# Tuning a minibinder against the PHD finger protein ALFIN-LIKE

Our target is the PHD finger protein ALFIN-LIKE, from Mesangiospermae.

Target sequence: MDGGAPYNPRTVEEVFRDFKGRRAGLIKALTTDVEEFYQQCDPEKENLCLYGFPSEQWEVNLPAEEVPPELPEPALGINFARDGMQEKDWLSLVAVHSDVWLLSVAFYFGARFGFDKTDSEGLGMIFNSLSLI

Starting binder sequence: MESLDELEEEFFREYYEFKRAFEELAEKLKRSKGNKGKSKKERQRIITELQARFASYLQRLAQLFLEAESDEERKLILRIAAVFIRSYRRIARQ

A model of the two together, with the target as the first chain:
């Protein structure tokens, strides 16, 4: 990530690509990699968030130290609820939070770019593809 | 133009109702501060409710965006969503 390409999309096409990558990462965490994801969300640790990246990777980590952070943050403290419910119910809860985070990132980019008719239609396609995990 | 003003007024009314509920929960969260066992469980319940309300409202805004018939409506929805997200981030970090 440090010294990688900038992640500041400026067109609707770039926003859609960013969205798809983050979504793919989150899907991996909740499906293919679910056992590792579950283990990393230790209820005894501090607040943890699930992140998806444009590179189609996921990460469990502390929230950003910067206040305010540049991007909207995922739900804080998903690990605190892990052992208080059945695994399938917890994963569904995390999936809902992850979709909400993807929406907030998409809204964030959409609001920054001086939205015109073409951008409006492209952003609608993003929201239409939020058939959740 | 007048219908746009009416739409904006309706959306901000819903925002203020959401904000009031959020601030009430945030105040309860401050009172339950600490690592006591009972207080920790109450904090988690409050945080879960905040997150659920935020999720519900943001998903409603996304649906309204899909149903909007004009770019002015879509732009308004984006503005309201930005205010929502900023307000949620400020409160949730408490």
């Amino acid at each position: 990530m440090d010294g990688g390409a900038p992640y500041n999309p400026r067109t609707v096409e770039e926003v859609f690509r960013d969205f798809k990558g983050r979504r793919a990462g989150l899907i991996k965490a909740l499906t293919t990699d679910v056992e590792e994801f579950y283990q990393q969300c230790d209820p005894e640790k501090e607040n943890l968030c699930l992140y998806g990246f444009p590179s189609e990777q996921w990460e469990v980590n502390l929230p950003a130290e910067e206040v305010p952070p540049e991007l909207p943050e995922p739900a804080l403290g998903i690990n605190f609820a892990r052992d208080g419910m059945q695994e399938k119910d917890w994963l569904s809860l995390v999936a809902v939070h992850s979709d909400v985070w993807l929406l907030s990132v998409a809204f964030y980019f959409g609001a920054r770019f001086g939205f015109d008719k073409t951008d409006s239609e492209g952003l609608g396609m993003i929201f239409n593809s939020l058939s959740l995990i | 133009m007048e219908s746009l003003d009416e739409l904006e007024e309706e959306f901000f009314r819903e925002y203020y109702e959401f904000k009031r509920a959020f601030e009430e929960l945030a105040e309860k969260l401050k009172r339950s501060k600490g690592n006591k066992g009972k207080s920790k469980k109450e904090r988690q319940r409050i945080i879960t409710e905040l997150q659920a309300r935020f999720a519900s409202y943001l998903q409603r805004l996304a649906q309204l965006f899909l149903e909007a018939e004009s770019d002015e409506e879509r732009k308004l929805i984006l503005r309201i969503a930005a205010v929502f997200i900023r307000s949620y981030r400020r409160i949730a970090r408490q």

Every structure and outcome here is a computed prediction, and none has been measured.

## 1. Gln44Arg and Phe54Tyr

Our first mutant of the binder, Gln44Arg with Phe54Tyr, leaves predicted affinity essentially unchanged. Both positions lie on the binder's second helix. Arg44 rests against target Phe80 as the glutamine does, and Tyr54 keeps the phenylalanine's contact with target Val100. Neither finds a new partner, and the starting design remains the reference, our best so far.

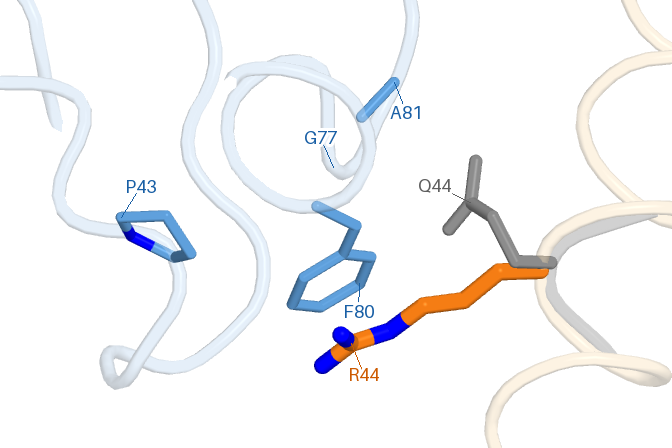
Gln44Arg near target Pro43, Gly77, Phe80 and Ala81, with the old side chain gray, the new one orange and target residues blue. Dashes in these pictures mark polar contacts in a single prediction; the text goes by what most predictions agree on, which may be fewer bonds.

## 2. Gln44Arg and Phe65Tyr

Pairing Gln44Arg with Phe65Tyr is predicted to strengthen binding. Arg44 again meets target Phe80. Further along helix 2, Tyr65 covers the same target patch as the phenylalanine: Ser120, Leu123, Gly124 and Phe127. A flat ring suits a surface where glycine leaves room, but both residues offer one, so the contacts don't explain the gain. We carry both swaps into the new reference.

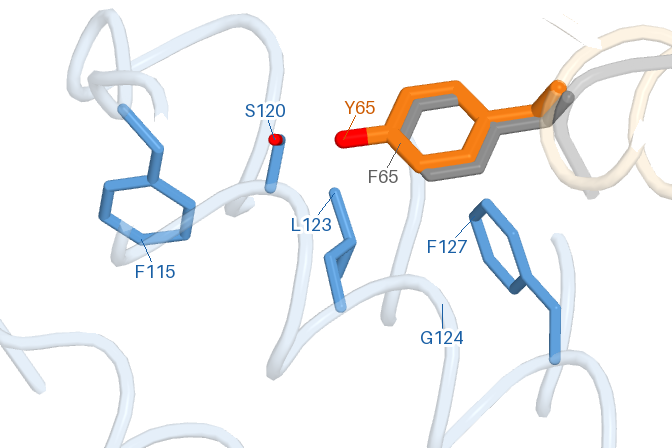
Phe65Tyr beside target Ser120, Leu123, Gly124 and Phe127.

## 3. Ser32Ala and Leu78Ile

With Ser32Ala and Leu78Ile, predicted affinity holds about steady. Binder position 32, on helix 1, has no lasting target contact either way. On helix 3, Ile78 keeps the leucine's contacts with target Phe107, Gly110 and Ala111 but lets go of Leu123. This nonpolar patch seems to accept either shape. We keep the reference.

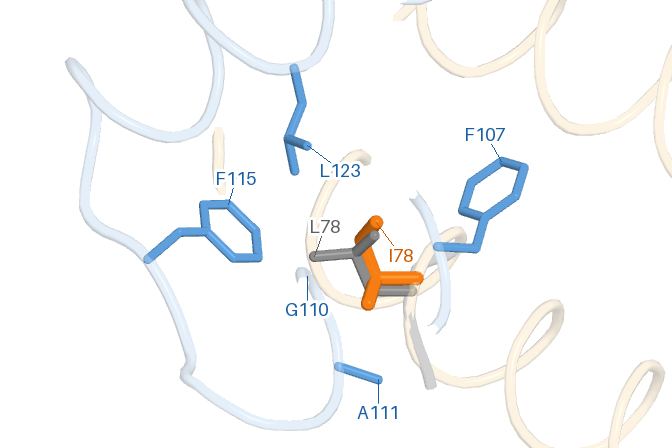
Leu78Ile among target Phe107, Gly110, Ala111 and Leu123.

## 4. Leu58Met and Arg93Met

Next come Leu58Met and Arg93Met, which together are expected to reduce affinity. On helix 2, Met58 retains target Ser104 and Phe107 and adds Val100. Now look at the end of helix 3. Binder Arg93 forms a salt bridge with target Glu73 and a hydrogen bond to the backbone of target Ala64. Methionine can do neither, and only grazes the loop. That loss is the likelier cause, and we adopt neither swap.

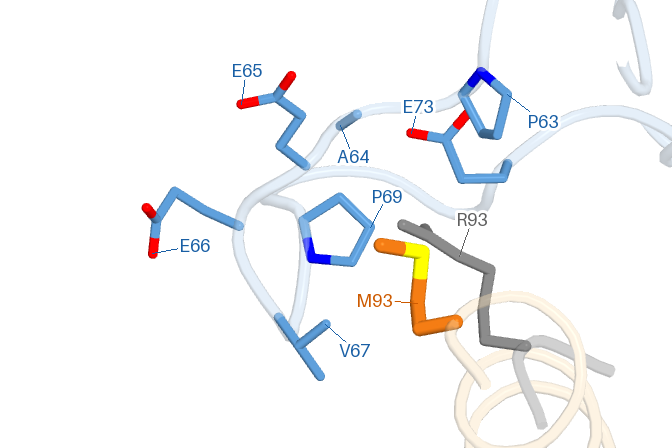
Arg93Met near target Ala64, Glu65 and Glu73.

## 5. Lys75Leu, Ile85Val and Arg93Ile

Predicted affinity decreases sharply with Lys75Leu, Ile85Val and Arg93Ile, all on binder helix 3. Leu75 settles against target Phe115, which the lysine only brushes, and Val85 preserves contact with target Pro72 and Ser104. Ile93 lies against target Val67 and Pro69, giving up the arginine's salt bridge and hydrogen bond. Binder Leu61 and Ala62 also slip off target Phe107. The added nonpolar contacts apparently cannot cover these losses, so the reference stands.

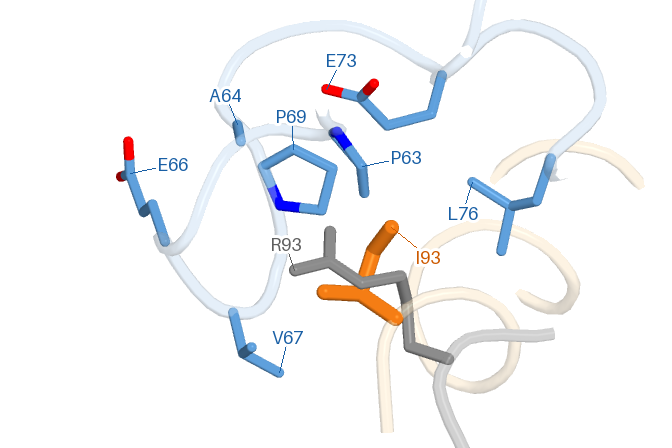
Arg93Ile beside target Ala64, Val67, Pro69 and Glu73.

## 6. Tyr65Ala and Arg93Phe

The mutant carrying Tyr65Ala and Arg93Phe is predicted to weaken binding greatly. Its placement on the target is too uncertain to read contacts from. We do know what is removed: the ring lying over target Leu123, Gly124 and Phe127, and the charge that pairs with target Glu73. Stripping support from two separate sites plausibly explains the result. Both swaps are dropped.

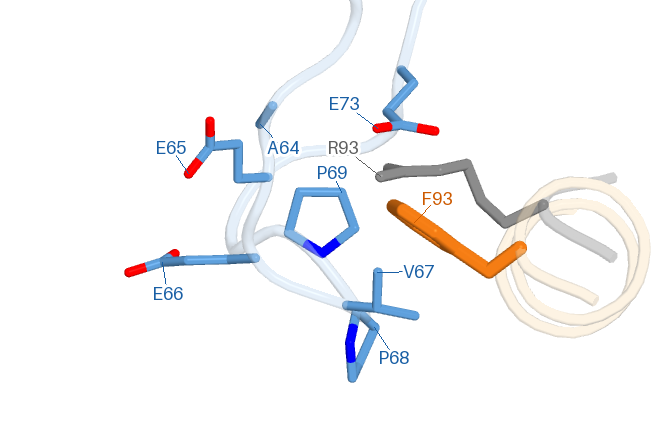
Arg93Phe, laid onto the reference pose, near target Ala64, Pro69 and Glu73.

## 7. Phe54Ser and Tyr88Leu

What about Phe54Ser with Tyr88Leu? Predicted affinity decreases steeply. The small, polar Ser54 loses the ring's contact with target Val100, while Leu88, on helix 3, gives up a faint touch on target Ala75. Binder Leu58 also parts from target Ser104. Since tyrosine is tolerated at 54, a bulky ring may matter there, though either swap could also disturb the binder's own packing. We stay with the reference.

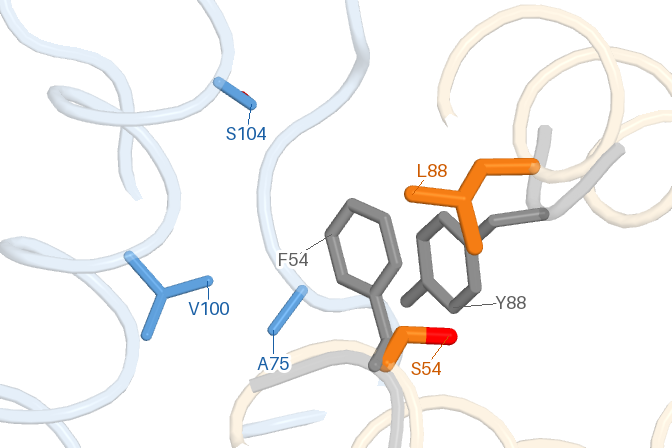
Phe54Ser and Tyr88Leu with target Ala75, Val100 and Ser104.

## 8. Asp71Glu and Ala82Met

Two swaps on helix 3, Asp71Glu and Ala82Met, are expected to enhance affinity. Glu71, one carbon longer than aspartate, stays against target Lys117 and reaches a hydrogen bond with target Ser120. Where Ala82 scarcely meets target Ala111, methionine packs against both Ala111 and Tyr108, as if filling unused nonpolar space. We cannot divide the credit, and both go into the new reference.

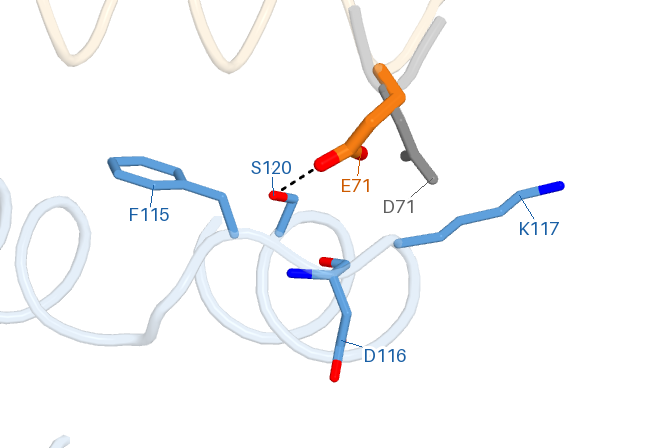
Asp71Glu near target Asp116, Lys117 and Ser120.

## 9. Arg44Tyr and Gln51Ile

Combining Arg44Tyr with Gln51Ile is predicted to weaken binding. Tyr44 spreads from target Phe80 onto neighbors including Ile78 and Leu93, and hydrogen-bonds to target His97. Ile51, on helix 2, meets target Ala75, His97 and Val100, but cannot make the glutamine's hydrogen bond to the backbone of target Leu76. Meanwhile, binder Leu58 and Gln59 leave target Val100. So more contact at one end may come at a cost further along the helix. The reference is unchanged.

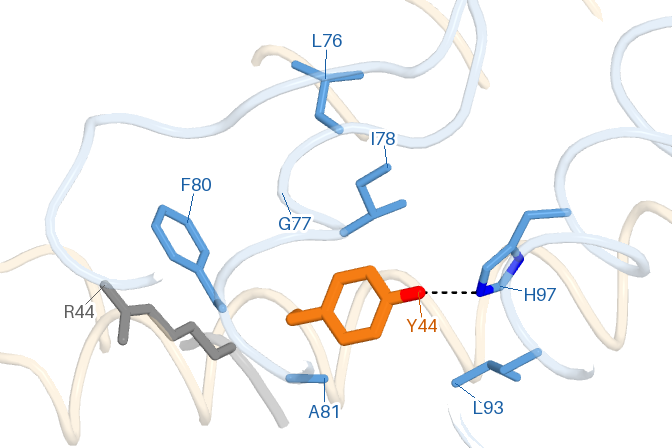
Arg44Tyr among target Ile78, Phe80, Leu93 and His97.

## 10. Ala55Leu, Ala62Val and Leu66Phe

Here we have Ala55Leu, Ala62Val and Leu66Phe, and a large decrease in predicted affinity. No reliable bound arrangement emerges. In the reference, these helix 2 residues all face the target: Ala55 meets Val100, Ala62 meets Leu103 and Phe107, and Leu66 meets Gly124, Phe127 and Asn128. Each swap adds bulk, so crowding is a reasonable guess, though we cannot say where. None is kept.

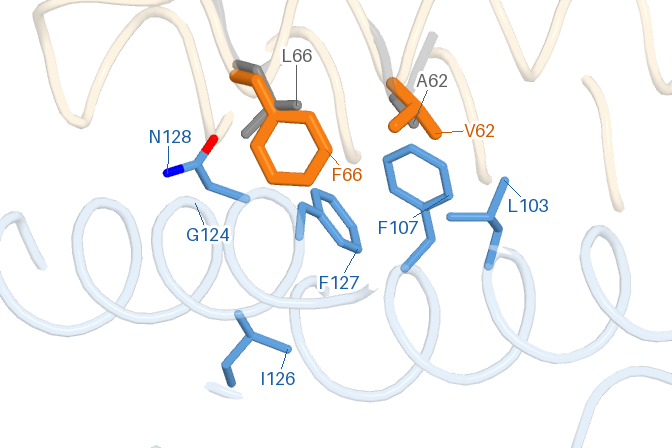
Leu66Phe and Ala62Val, laid onto the reference pose, with target Leu103, Phe107, Gly124, Phe127 and Asn128.

## 11. Leu61Ala and Arg93Ser

Leu61Ala together with Arg93Ser is expected to reduce affinity severely. Ala61, on helix 2, still touches target Phe107, but has much less surface to offer. Ser93 is uncharged and short. It loses the links to target Glu73 and Ala64 and merely skims target Leu76. Both changes could contribute, and we retain the reference.

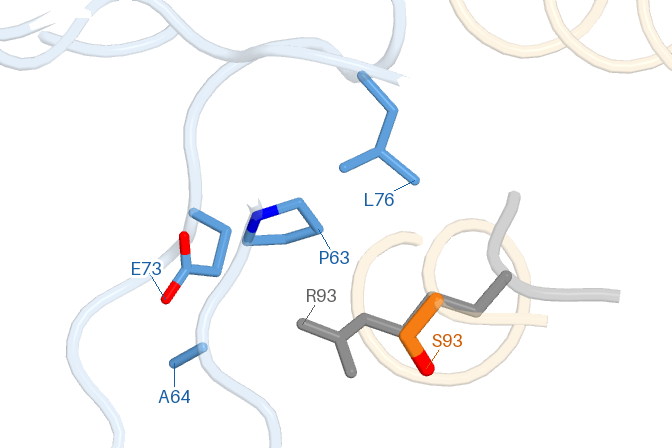
Arg93Ser near target Ala64, Glu73 and Leu76.

## 12. Leu61Met and Leu66Asn

For Leu61Met with Leu66Asn, predicted affinity decreases. Met61 stays on target Phe107. Asn66 keeps target Gly124 and gains a hydrogen bond to target Asn128, but loses the leucine's contact with target Phe127. An amide must shed water to make such a bond, so it may be a poor trade for nonpolar packing against a ring. We set this mutant aside.

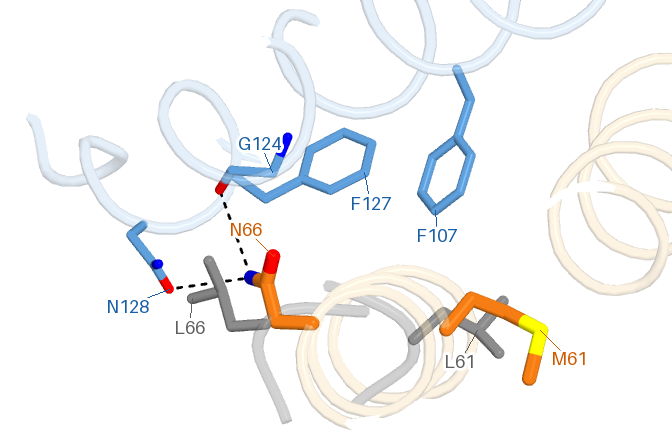
Leu66Asn and Leu61Met with target Phe107, Gly124, Phe127 and Asn128.

## 13. Leu61Gln and Arg93His

The pair Leu61Gln and Arg93His is predicted to weaken binding substantially. Gln61 puts a polar amide against target Phe107. His93 touches target Val67, but this shorter, mostly neutral side chain makes neither the salt bridge to Glu73 nor the hydrogen bond to Ala64. Notice the pattern: each mutant lacking Arg93 has fared worse, though always alongside another swap. The reference holds.

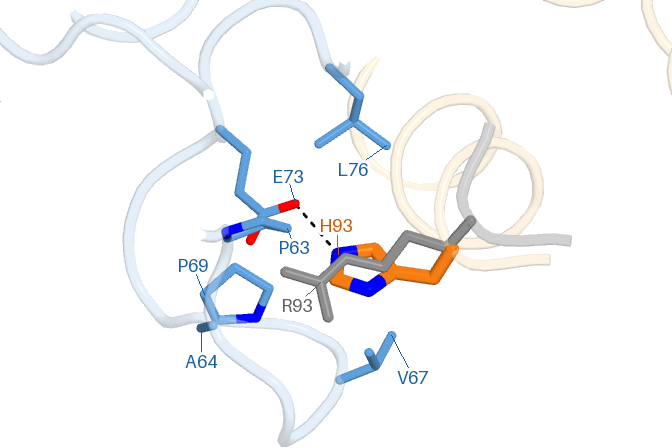
Arg93His beside target Ala64, Val67 and Glu73.

## 14. Ala62Ile, Glu71Ala and Ile77Met

With Ala62Ile, Glu71Ala and Ile77Met, we see predicted affinity decrease heavily. The complex is too uncertain to inspect. Ala71 cannot make the glutamate's hydrogen bond to target Ser120, and Met77 replaces a helix 3 residue that only brushes target Phe107. For the second time, a branched residue at binder position 62 accompanies an uncertain pose, which suggests little room beside target Leu103 and Phe107. Nothing carries forward.

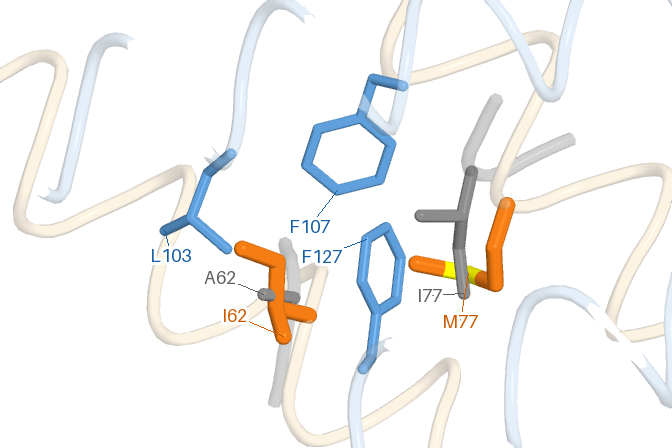
Ala62Ile and Ile77Met, laid onto the reference pose, near target Leu103, Phe107 and Phe127.

## 15. Leu58Gln and Ile85Met

Bringing in Leu58Gln and Ile85Met is expected to reduce affinity. Gln58 keeps target Val100 and Phe107 and hydrogen-bonds to target Ser104, while Met85 retains target Pro72 and Ser104. Binder Ala62 loses touch with target Phe107. Burying an amide between nonpolar neighbors may cost more than its hydrogen bond returns. We keep the reference.

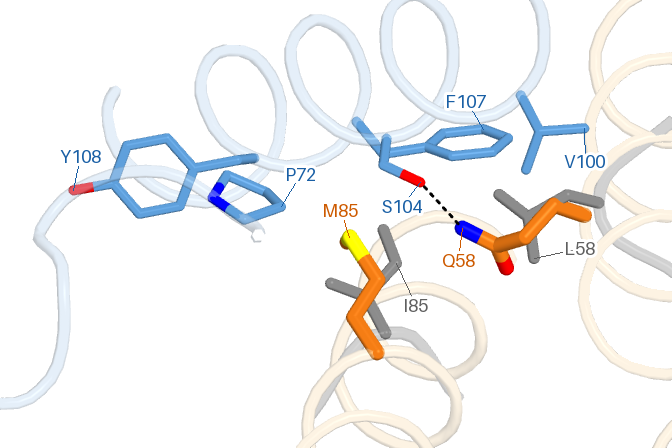
Leu58Gln and Ile85Met with target Pro72, Val100, Ser104 and Phe107.

## 16. Leu58Ile, Leu78Ile and Phe84Thr

Now take Leu58Ile, Leu78Ile and Phe84Thr: predicted affinity increases. Ile58 keeps target Val100 and exchanges Ser104 and Phe107 for Leu103. Ile78 adds target Gly110 to its contacts with Phe107 and Ala111, and binder Ile77 and Met82 close in on Phe107. Position 84, on helix 3, has no stable target contact before or after.

The gain may come from repacking around Phe107. However, Leu78Ile made little difference in an earlier mutant, and no swap is isolated here. All three enter the new reference.

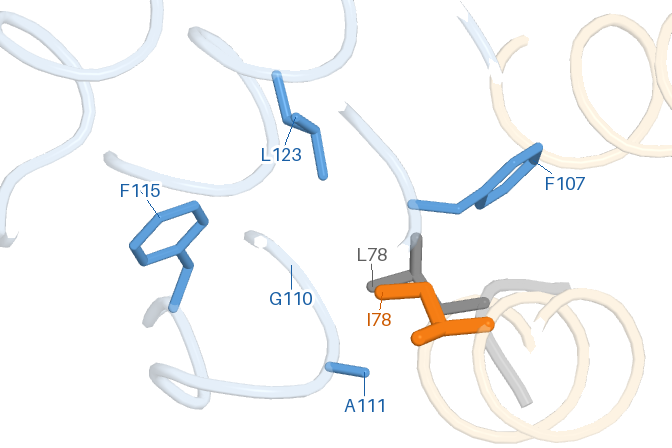
Leu78Ile facing target Phe107, Gly110 and Ala111.

## 17. Tyr16Arg and Ile47Leu

Tyr16Arg and Ile47Leu make no appreciable difference to predicted affinity. Binder position 16, on helix 1, stays out of the interface, and Leu47, on helix 2, gains only a glancing touch on target Leu76. That fits the flat result, and the reference stays.

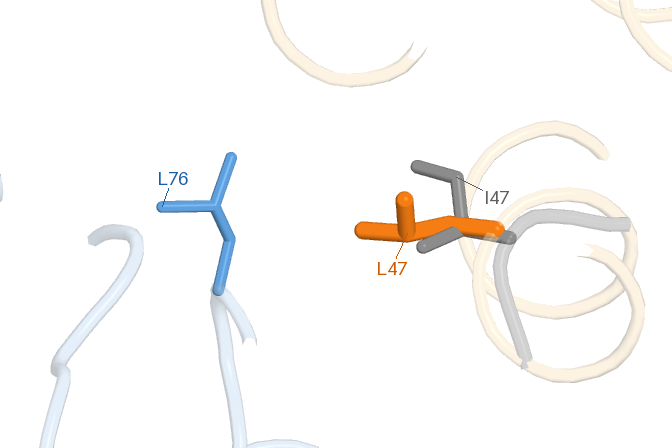
Ile47Leu near target Leu76.

## 18. Tyr65Phe and Arg74Val

Predicted affinity stays about level with Tyr65Phe and Arg74Val. Phe65 keeps target Leu123 and Phe127, trading Gly124 for Ser120. On helix 3, Val74, like the arginine, hardly reaches the target. Binder Glu71 loses its hydrogen bond to target Ser120 and nears the like-charged Asp116, while binder Ala68 gains a backbone hydrogen bond to target Lys117. Position 65 seems content with either ring. We keep the reference.

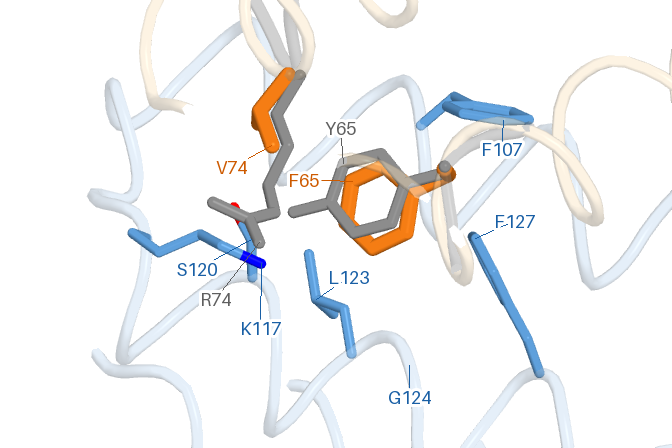
Tyr65Phe and Arg74Val with target Lys117, Ser120, Leu123, Gly124 and Phe127.

## 19. Glu71Arg and Ile78Leu

The swaps Glu71Arg and Ile78Leu are expected to leave affinity much as it is. Arg71 gives up the hydrogen bond to target Ser120 and lies against target Asp116 and Lys117. Leu78 keeps target Phe107, Gly110 and Ala111 and adds Asp116. With both charges nearby, the target may accommodate either sign at binder position 71. The reference stands.

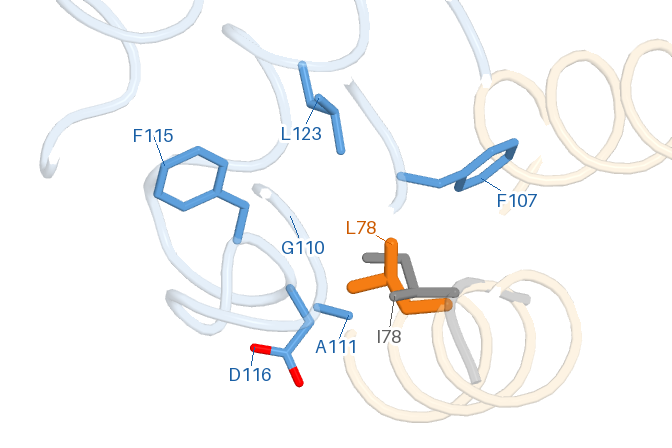
Ile78Leu among target Phe107, Gly110, Ala111 and Asp116.

## What this target wants from a binder

Our best design is mutant 16, predicted to bind far more strongly than the start, with a confidently modelled interface. It carries Gln44Arg, Leu58Ile, Phe65Tyr, Asp71Glu, Leu78Ile, Ala82Met and Phe84Thr.

Final sequence: MESLDELEEEFFREYYEFKRAFEELAEKLKRSKGNKGKSKKERRRIITELQARFASYIQRLAQLYLEAESEEERKLIIRIAMVTIRSYRRIARQ

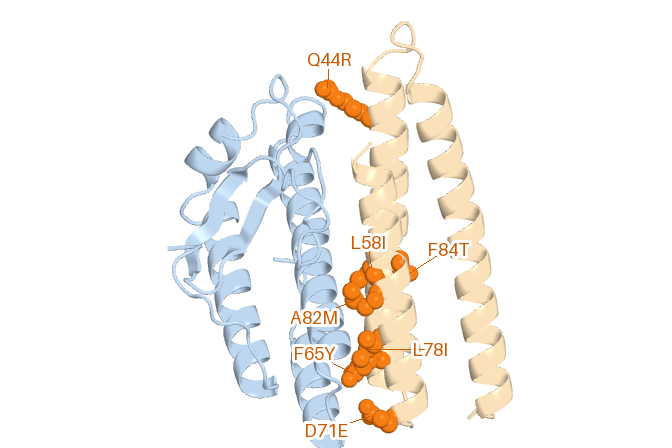
The final complex, with the target pale blue, the binder pale orange and side chains that differ from the start as orange spheres.

Because the swaps come in groups, our lessons about single positions are inferences. The predictions favor a nonpolar face, built from binder helices 2 and 3, around target Phe107. That means leucine at 61, isoleucine at 58, 77 and 85, isoleucine or leucine at 78, and methionine at 82, reaching target Tyr108. Alanine suits the close approaches at 55, 62 and 81. On either side, they favor an aromatic ring at 54 against target Val100, and a ring at 65 with leucine at 66 against target Phe127.

At the edges, the predictions favor Arg93 for its bonds to target Glu73 and Ala64, Arg89 as another partner for Glu73, and Gln51 for the backbone of target Leu76. Position 71 is more forgiving, accepting glutamate or arginine.

They argue against replacing Arg93, enlarging Ala62, removing the rings at 54 or 65, and putting polar amides at 58, 61 or 66, even where a new hydrogen bond appears.